# Changes to a nanobody directed at an mRNA interferase

Target, an mRNA interferase: MSKTIKQIPKRGEIWLVDYNYKPKKGKERDLEIESYIKKIRPSVVVSNDAQNEYDEEIIVVPLSSRGLEIIRPHELLIKKNKENGLDDDSKILFNRLRNIEKDTRLGDERIGVVSKEITKEVKEKLKLVLDLED

Starting nanobody, numbered sequentially along the chain: QVQLVESGGGLVQAGGSLRLSCAASGLTPYTVFVGWFRQAPGKEREFVAAILLGGRTAYADSVKGRFTISRDNSKNTQYLQMNSLKPEDTAVYYCAANLYDGSRGSADIIYWGQGTQVTVSS

Folding the sequences together gives this model.
Amino acid sequence: MSKTIKQIPKRGEIWLVDYNYKPKKGKERDLEIESYIKKIRPSVVVSNDAQNEYDEEIIVVPLSSRGLEIIRPHELLIKKNKENGLDDDSKILFNRLRNIEKDTRLGDERIGVVSKEITKEVKEKLKLVLDLED
Amino acid sequence: QVQLVESGGGLVQAGGSLRLSCAASGLTPYTVFVGWFRQAPGKEREFVAAILLGGRTAYADSVKGRFTISRDNSKNTQYLQMNSLKPEDTAVYYCAANLYDGSRGSADIIYWGQGTQVTVSS
């Protein structure tokens, strides 16, 4: 049986991710869809590319376009640009690092890719959040 | 620009089947779902079925087990197979797509087709 081919996620790419949507029990289907939409976030892939290609789960950090007036130590401001594909300036929320299943939680294709400069900062923020200093 | 065009509606006897099609253009990686809503005379538009991120499907309770949503990405088309149809399924069926917009909130951008009539007679 032929399957639709999805892009394989790579480190530094931004993808839409479904963060654990569970519909409430009941008959209000429109409310269920709206609850689902609120759990969708663009996210940066931070796991290594061997894991990204071969494992069922990858590691991501979500973005938020809210709260930009304050950037906390575990956050990183990222400005929208053509390469990253963001519609709004955002901050990356490293305290919300999470593994997710590719086949059920990830969109079909990437939104964009962060710059080399942002990739370097992502590395430093992960060290901070995970306490990886020498 | 997102554009959605439905087809496949018509008149069918109770217990019968119909297959609806929705040809889509202009979808982006920000697409959160593509699916179907319906509106019967005098009632509010209600959710029927959708294909979500990752290809998962969602259905209204009233159609689970009778309707199946699927897609053919090579044709940018999704289908709603409707089996065991009941008079209560009579409605205008709309194809819909939702695109993410974090700056405006979850419900800001839903694109609608023009609708296709489904009539189920006793």

None of these binders has been made or assayed, so all structures and binding effects are predictions.

1. G54W replaces a CDR2 glycine whose backbone hydrogen-bonds to target K6 and to the backbone of target L106. The mutant is a far poorer predicted binder, and the starting design remains the running best. No reliable complex emerges, possibly because a backbone lying so close to the target leaves no room for an indole ring.

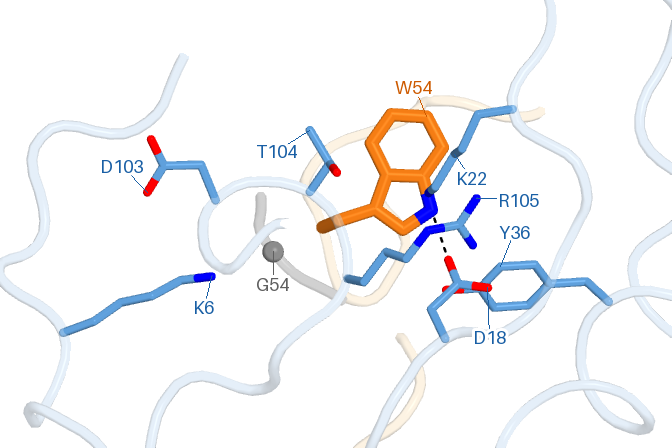
G54W with target K6, D18, K22, Y36 and D103 to R105, showing the old residue in gray, the new one in orange and the target's residues in blue. Dashes in these pictures mark polar contacts in a single prediction; the text goes by what most predictions agree on, which may be fewer bonds.

2. S106G trims a CDR3 serine that has no persistent contact with the target. The change is predicted to strengthen binding and is carried forward. The glycine finds no partner either, but the backbone of binder G102 gains a hydrogen bond to target D87, an acid that binder D101 now also approaches. Binder V32 loses its hydrogen bond to target Y36, and binder Y100 leaves target I40. The benefit is probably indirect, through a resettling of CDR3.

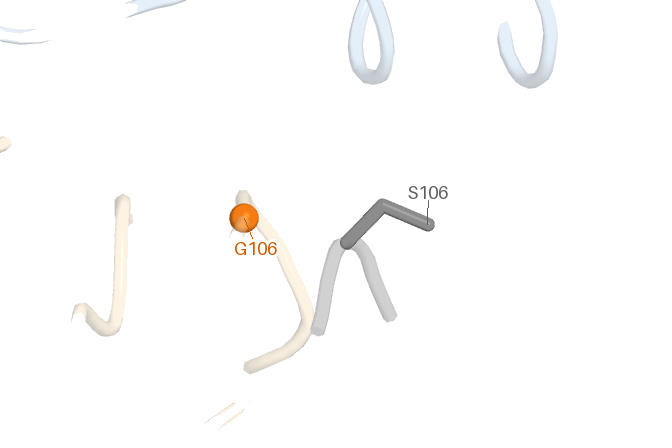
S106G, with the old binder overlaid on the new pose and no target residue near enough to draw.

3. P29K changes a CDR1 proline that rests against target E109 and I111. This mutant comes out ahead in the prediction and becomes the running best. Lysine keeps both contacts and adds a hydrogen bond to the I111 backbone, a plausible source of the gain, since proline has no donor. Binder V32 and F33 gain contacts with target Y36, while binder Y30 and G102 lose their hydrogen bonds to target D87.

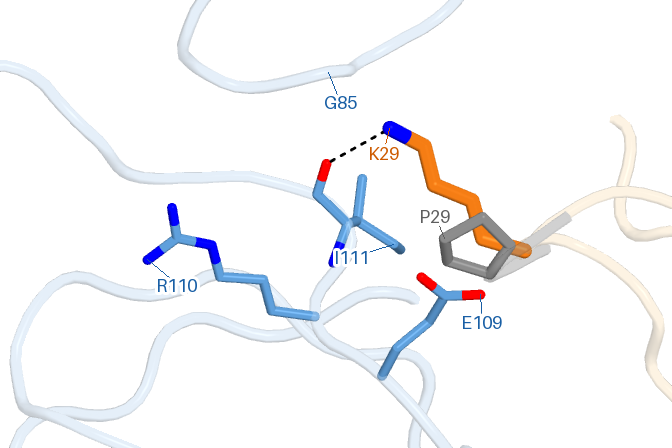
P29K beside target G85, E109, R110 and I111.

4. Y30P+Y59W+Y100G replaces three binder tyrosines. Y30 hydrogen-bonds to the backbone of target G85 and lies against D87 and I111, Y59 has no regular partner, and Y100 covers target L16, I40 and P42. The combination is predicted to weaken binding greatly and is dropped. The nanobody shifts: P30 meets target E109, W59 and G100 only graze the surface, and binder K29 trades its contacts for a salt bridge to target D87. Losing two interface rings is the likely cause, though the changes cannot be separated.

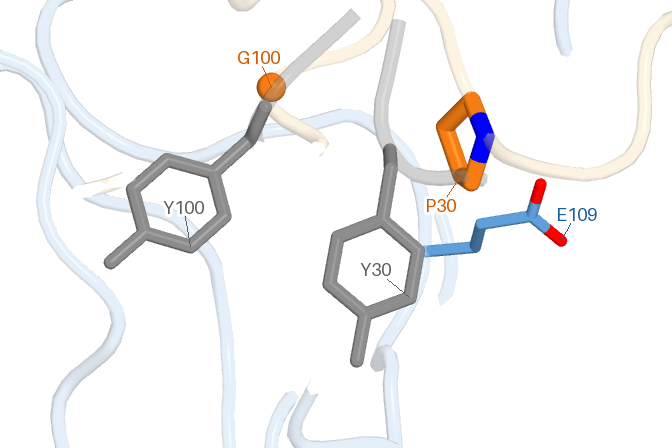
Y30P+Y100G with target E109, the old binder overlaid on the new pose.

5. The next mutant is L53W+A58E+N98W. Binder L53 sits among target L16, V17, D18, I40, L106 and G107, with its backbone hydrogen-bonded to target Y36. Binder A58 brushes target L31, and N98 touches target I37. In the prediction the mutant falls far behind the running best. Both tryptophans make contact and E58 stays peripheral, but backbone hydrogen bonds from binder positions 32, 53 and 54 disappear. The added bulk may hold these loops away from their partners.

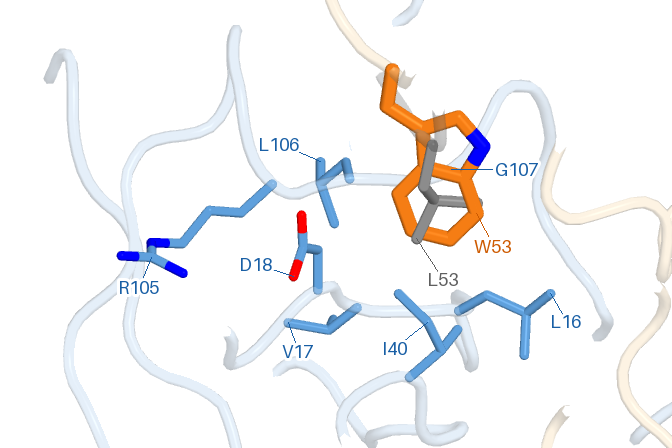
L53W among target L16, V17, D18, I40, R105, L106 and G107.

6. F33G+L53N+G102F alters the same leucine, along with F33, which contacts target I33, Y36 and I37, and G102, whose backbone hydrogen-bonds to target S65. The result is a poorer predicted binder and is not kept. In a shifted pose, G33 has no lasting contact and N53 leaves the leucine's pocket for target D108. F102 gains packing against target P42 and L86 to D88, apparently too little to offset the hydrophobic contacts lost.

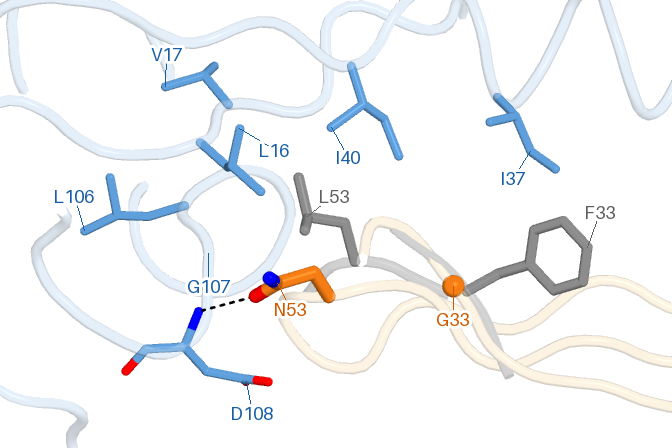
L53N+F33G with target L16, V17, I37, I40, L106, G107 and D108.

7. V32D+F33M+I110T changes binder F33 again, together with V32, which touches target Y36 and I40 and hydrogen-bonds to Y36, and I110, which skims target I33. These changes are predicted to impair binding severely, so the running best stands. The mutant cannot be placed reliably on the target. One possible cause is the cost of burying aspartate's charge against nonpolar side chains.

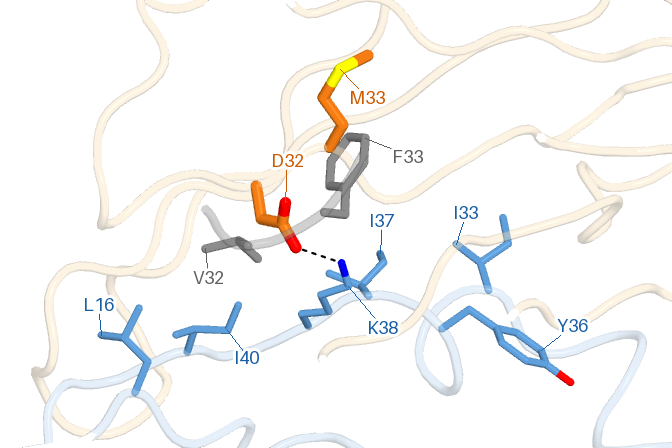
V32D+F33M with target L16, I33, Y36, I37, K38 and I40.

8. K29R exchanges the lysine that lies along target E109 and I111 and hydrogen-bonds to the I111 backbone. The mutant comes out about level in the prediction, and lysine is retained. Arginine reproduces these contacts, although binder F33 slips off target Y36. Either long, positively charged donor seems to suit the site.

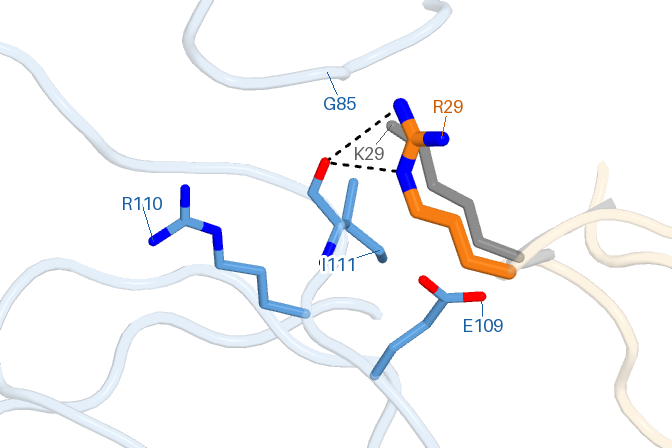
K29R beside target G85, E109, R110 and I111.

9. Y30N+Y100F+A107F changes the tyrosine at target G85, D87 and I111, the tyrosine over target L16, I40 and P42, and an alanine just reaching target I37. Binding is predicted to weaken, and the changes are discarded. N30 makes only glancing contact and lacks the G85 hydrogen bond, F100 keeps L16 and P42 but not I40, and F107 finds no stable partner. Binder V32 and F33 also lose contacts with target Y36. The shorter reach of N30 may matter most, but its effect is not isolated.

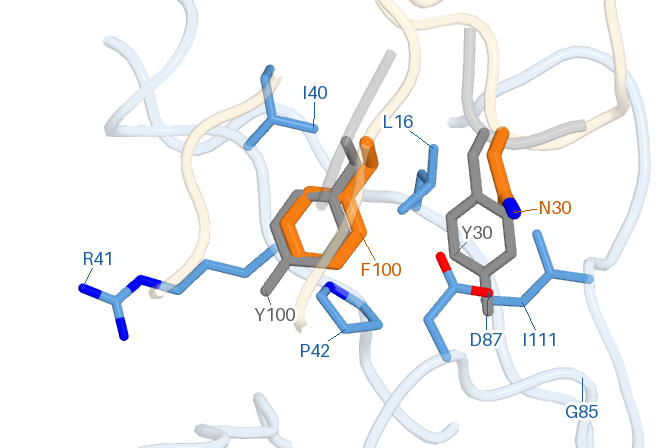
Y100F+Y30N with target L16, I40, R41, P42, G85, D87 and I111.

10. L53R changes only the leucine enclosed by target L16 to D18, I40, L106 and G107. Compared with the running best, it is a much poorer predicted binder and yields no dependable pose. Although D18 could in principle pair with arginine, the largely nonpolar pocket probably accommodates a long, charged side chain badly.

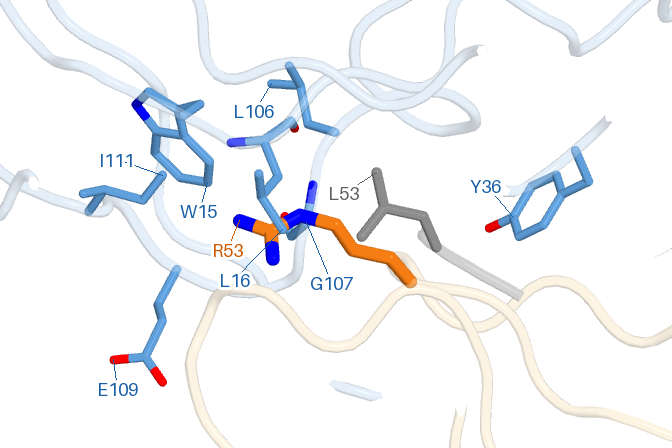
L53R overlaid on the earlier design's pose, with target W15, L16, Y36, L106, G107, E109 and I111.

11. G54L returns to the glycine whose backbone bonds to target K6 and L106. The mutant comes out far behind in the prediction, with no trustworthy placement on the target. Since leucine and tryptophan fare alike, this position probably needs glycine's small size or its backbone freedom.

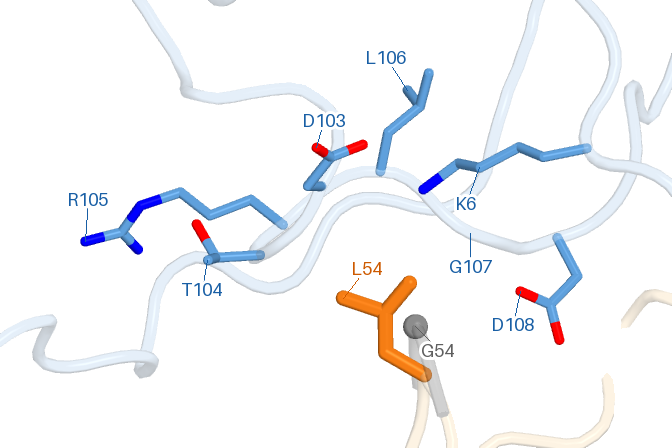
G54L with target K6 and D103 to D108.

12. K29Y puts an aromatic ring in place of the lysine at target E109 and I111. It is predicted to impair binding sharply, and lysine stays. Tyrosine only brushes E109 and loses both the packing and the hydrogen bond at I111. Proline, lysine and arginine all lie against these residues, which suggests that the broad, rigid ring is the wrong shape.

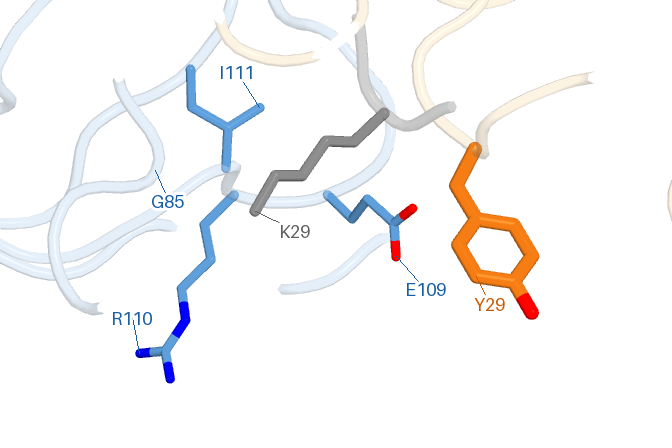
K29Y beside target G85, E109, R110 and I111.

13. K29Y+T31W+G102Q combines that change with others at T31, which grazes target L16, and G102, whose backbone bonds to target S65. This too is a far poorer predicted binder than the running best. Q102 touches and hydrogen-bonds to target D87, but Y29 again loses target I111, W31 has no settled partner, and binder Y30 releases target G85 and D87. K29Y is damaging alone, so the part played by the other changes is unclear.

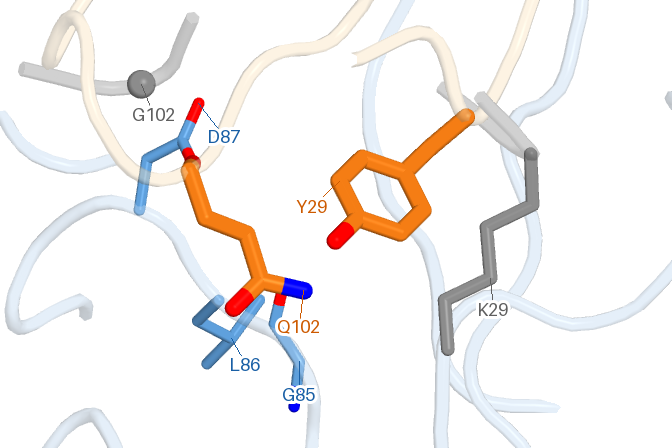
G102Q+K29Y with target G85, L86 and D87, the old binder overlaid on the new pose.

14. N98A+D101S+G106L lies wholly in CDR3, where N98 touches target I37, D101 sits near the like-charged target D88, and G106 scarcely reaches target R66. The mutant is predicted to improve binding and becomes the running best. S101 and the G102 backbone hydrogen-bond to target D87, and binder L106 settles against target E34 and I37. A98 barely reaches I37, and binder Y30 and V32 lose some packing. Relief of charge repulsion and added hydrophobic contact are both plausible reasons, though neither is tested alone.

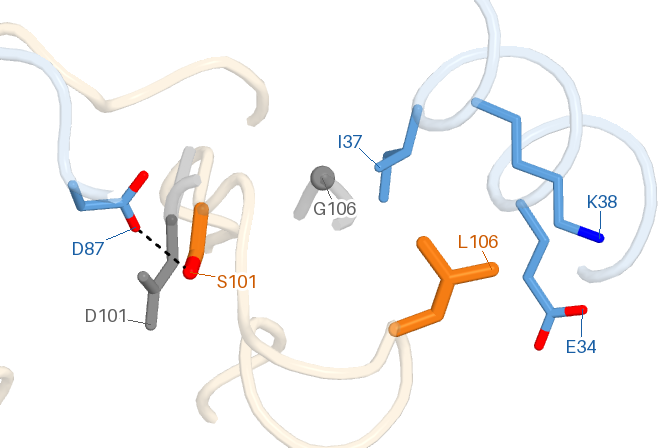
G106L+D101S with target E34, I37, K38 and D87, the old binder overlaid on the new pose.

15. V32W+L53I+L106D changes the valine at target Y36 and I40, the pocket leucine of CDR2, and the new leucine at target E34 and I37. The prediction puts this mutant far behind the running best. W32 contacts target Y36, I37 and I40, and D106 hydrogen-bonds to target R41, S64 and S65. However, I53 lacks leucine's contacts with target I40 and Y36, and binder G54 and S101 lose their hydrogen bonds to target L106 and D87, respectively. The new contacts may not repay these losses and the cost of desolvating aspartate.

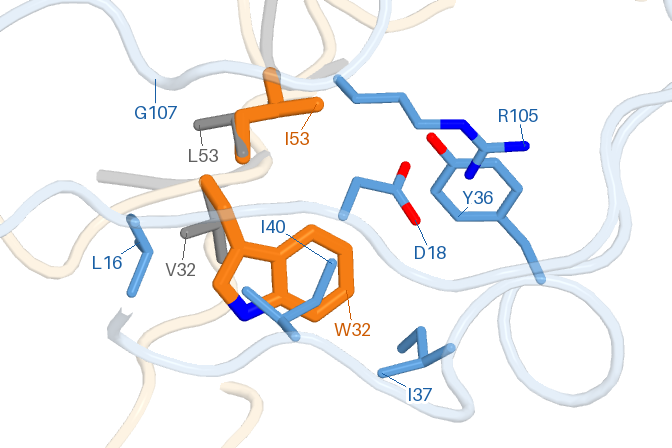
L53I+V32W with target L16, D18, Y36, I37, I40, R105 and G107.

The best design overall is mutant 14, which carries P29K+N98A+D101S+S106L relative to the start. It is a far better predicted binder than the starting nanobody, and its interface is modelled with confidence.

Final sequence: QVQLVESGGGLVQAGGSLRLSCAASGLTKYTVFVGWFRQAPGKEREFVAAILLGGRTAYADSVKGRFTISRDNSKNTQYLQMNSLKPEDTAVYYCAAALYSGSRGLADIIYWGQGTQVTVSS

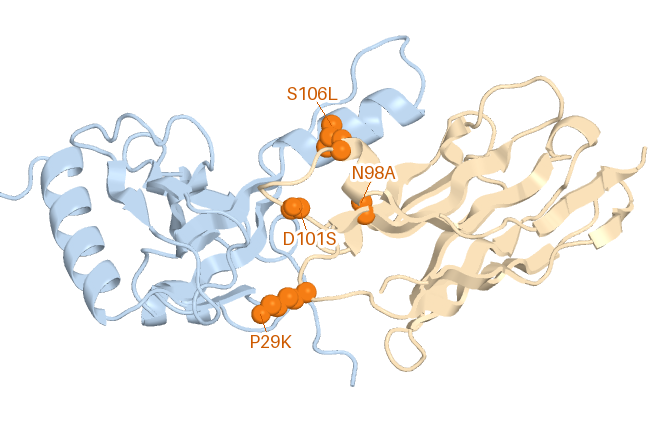
The whole final complex, with the target in pale blue, the binder in pale orange and the side chains that differ from the start as orange spheres.

Against this target, the predictions favor closely fitting hydrophobic side chains that leave backbone hydrogen bonds intact. In CDR2, this means leucine at 53 in the pocket by target L16 and I40, and glycine at 54 against the backbone of target L106. Binder R56, never varied, adds a salt bridge to target D18. In CDR1, lysine or arginine at 29 suits target E109 and I111.

The remaining preferences rest mainly on combined changes and are less certain. They favor keeping binder Y30 near target G85, V32 and F33 along target I33 to I40, and Y100 over target L16 and P42. They also point to a small, neutral hydrogen-bonding residue at 101 beside the target's acidic D87 and D88, and leucine at binder 106 against target I37. The predictions argue against bulk at 54, arginine at 53 and tyrosine at 29, and more tentatively against other replacements at 53, acidic residues at 32, 101 or 106, and removal of the rings at 30, 33 and 100.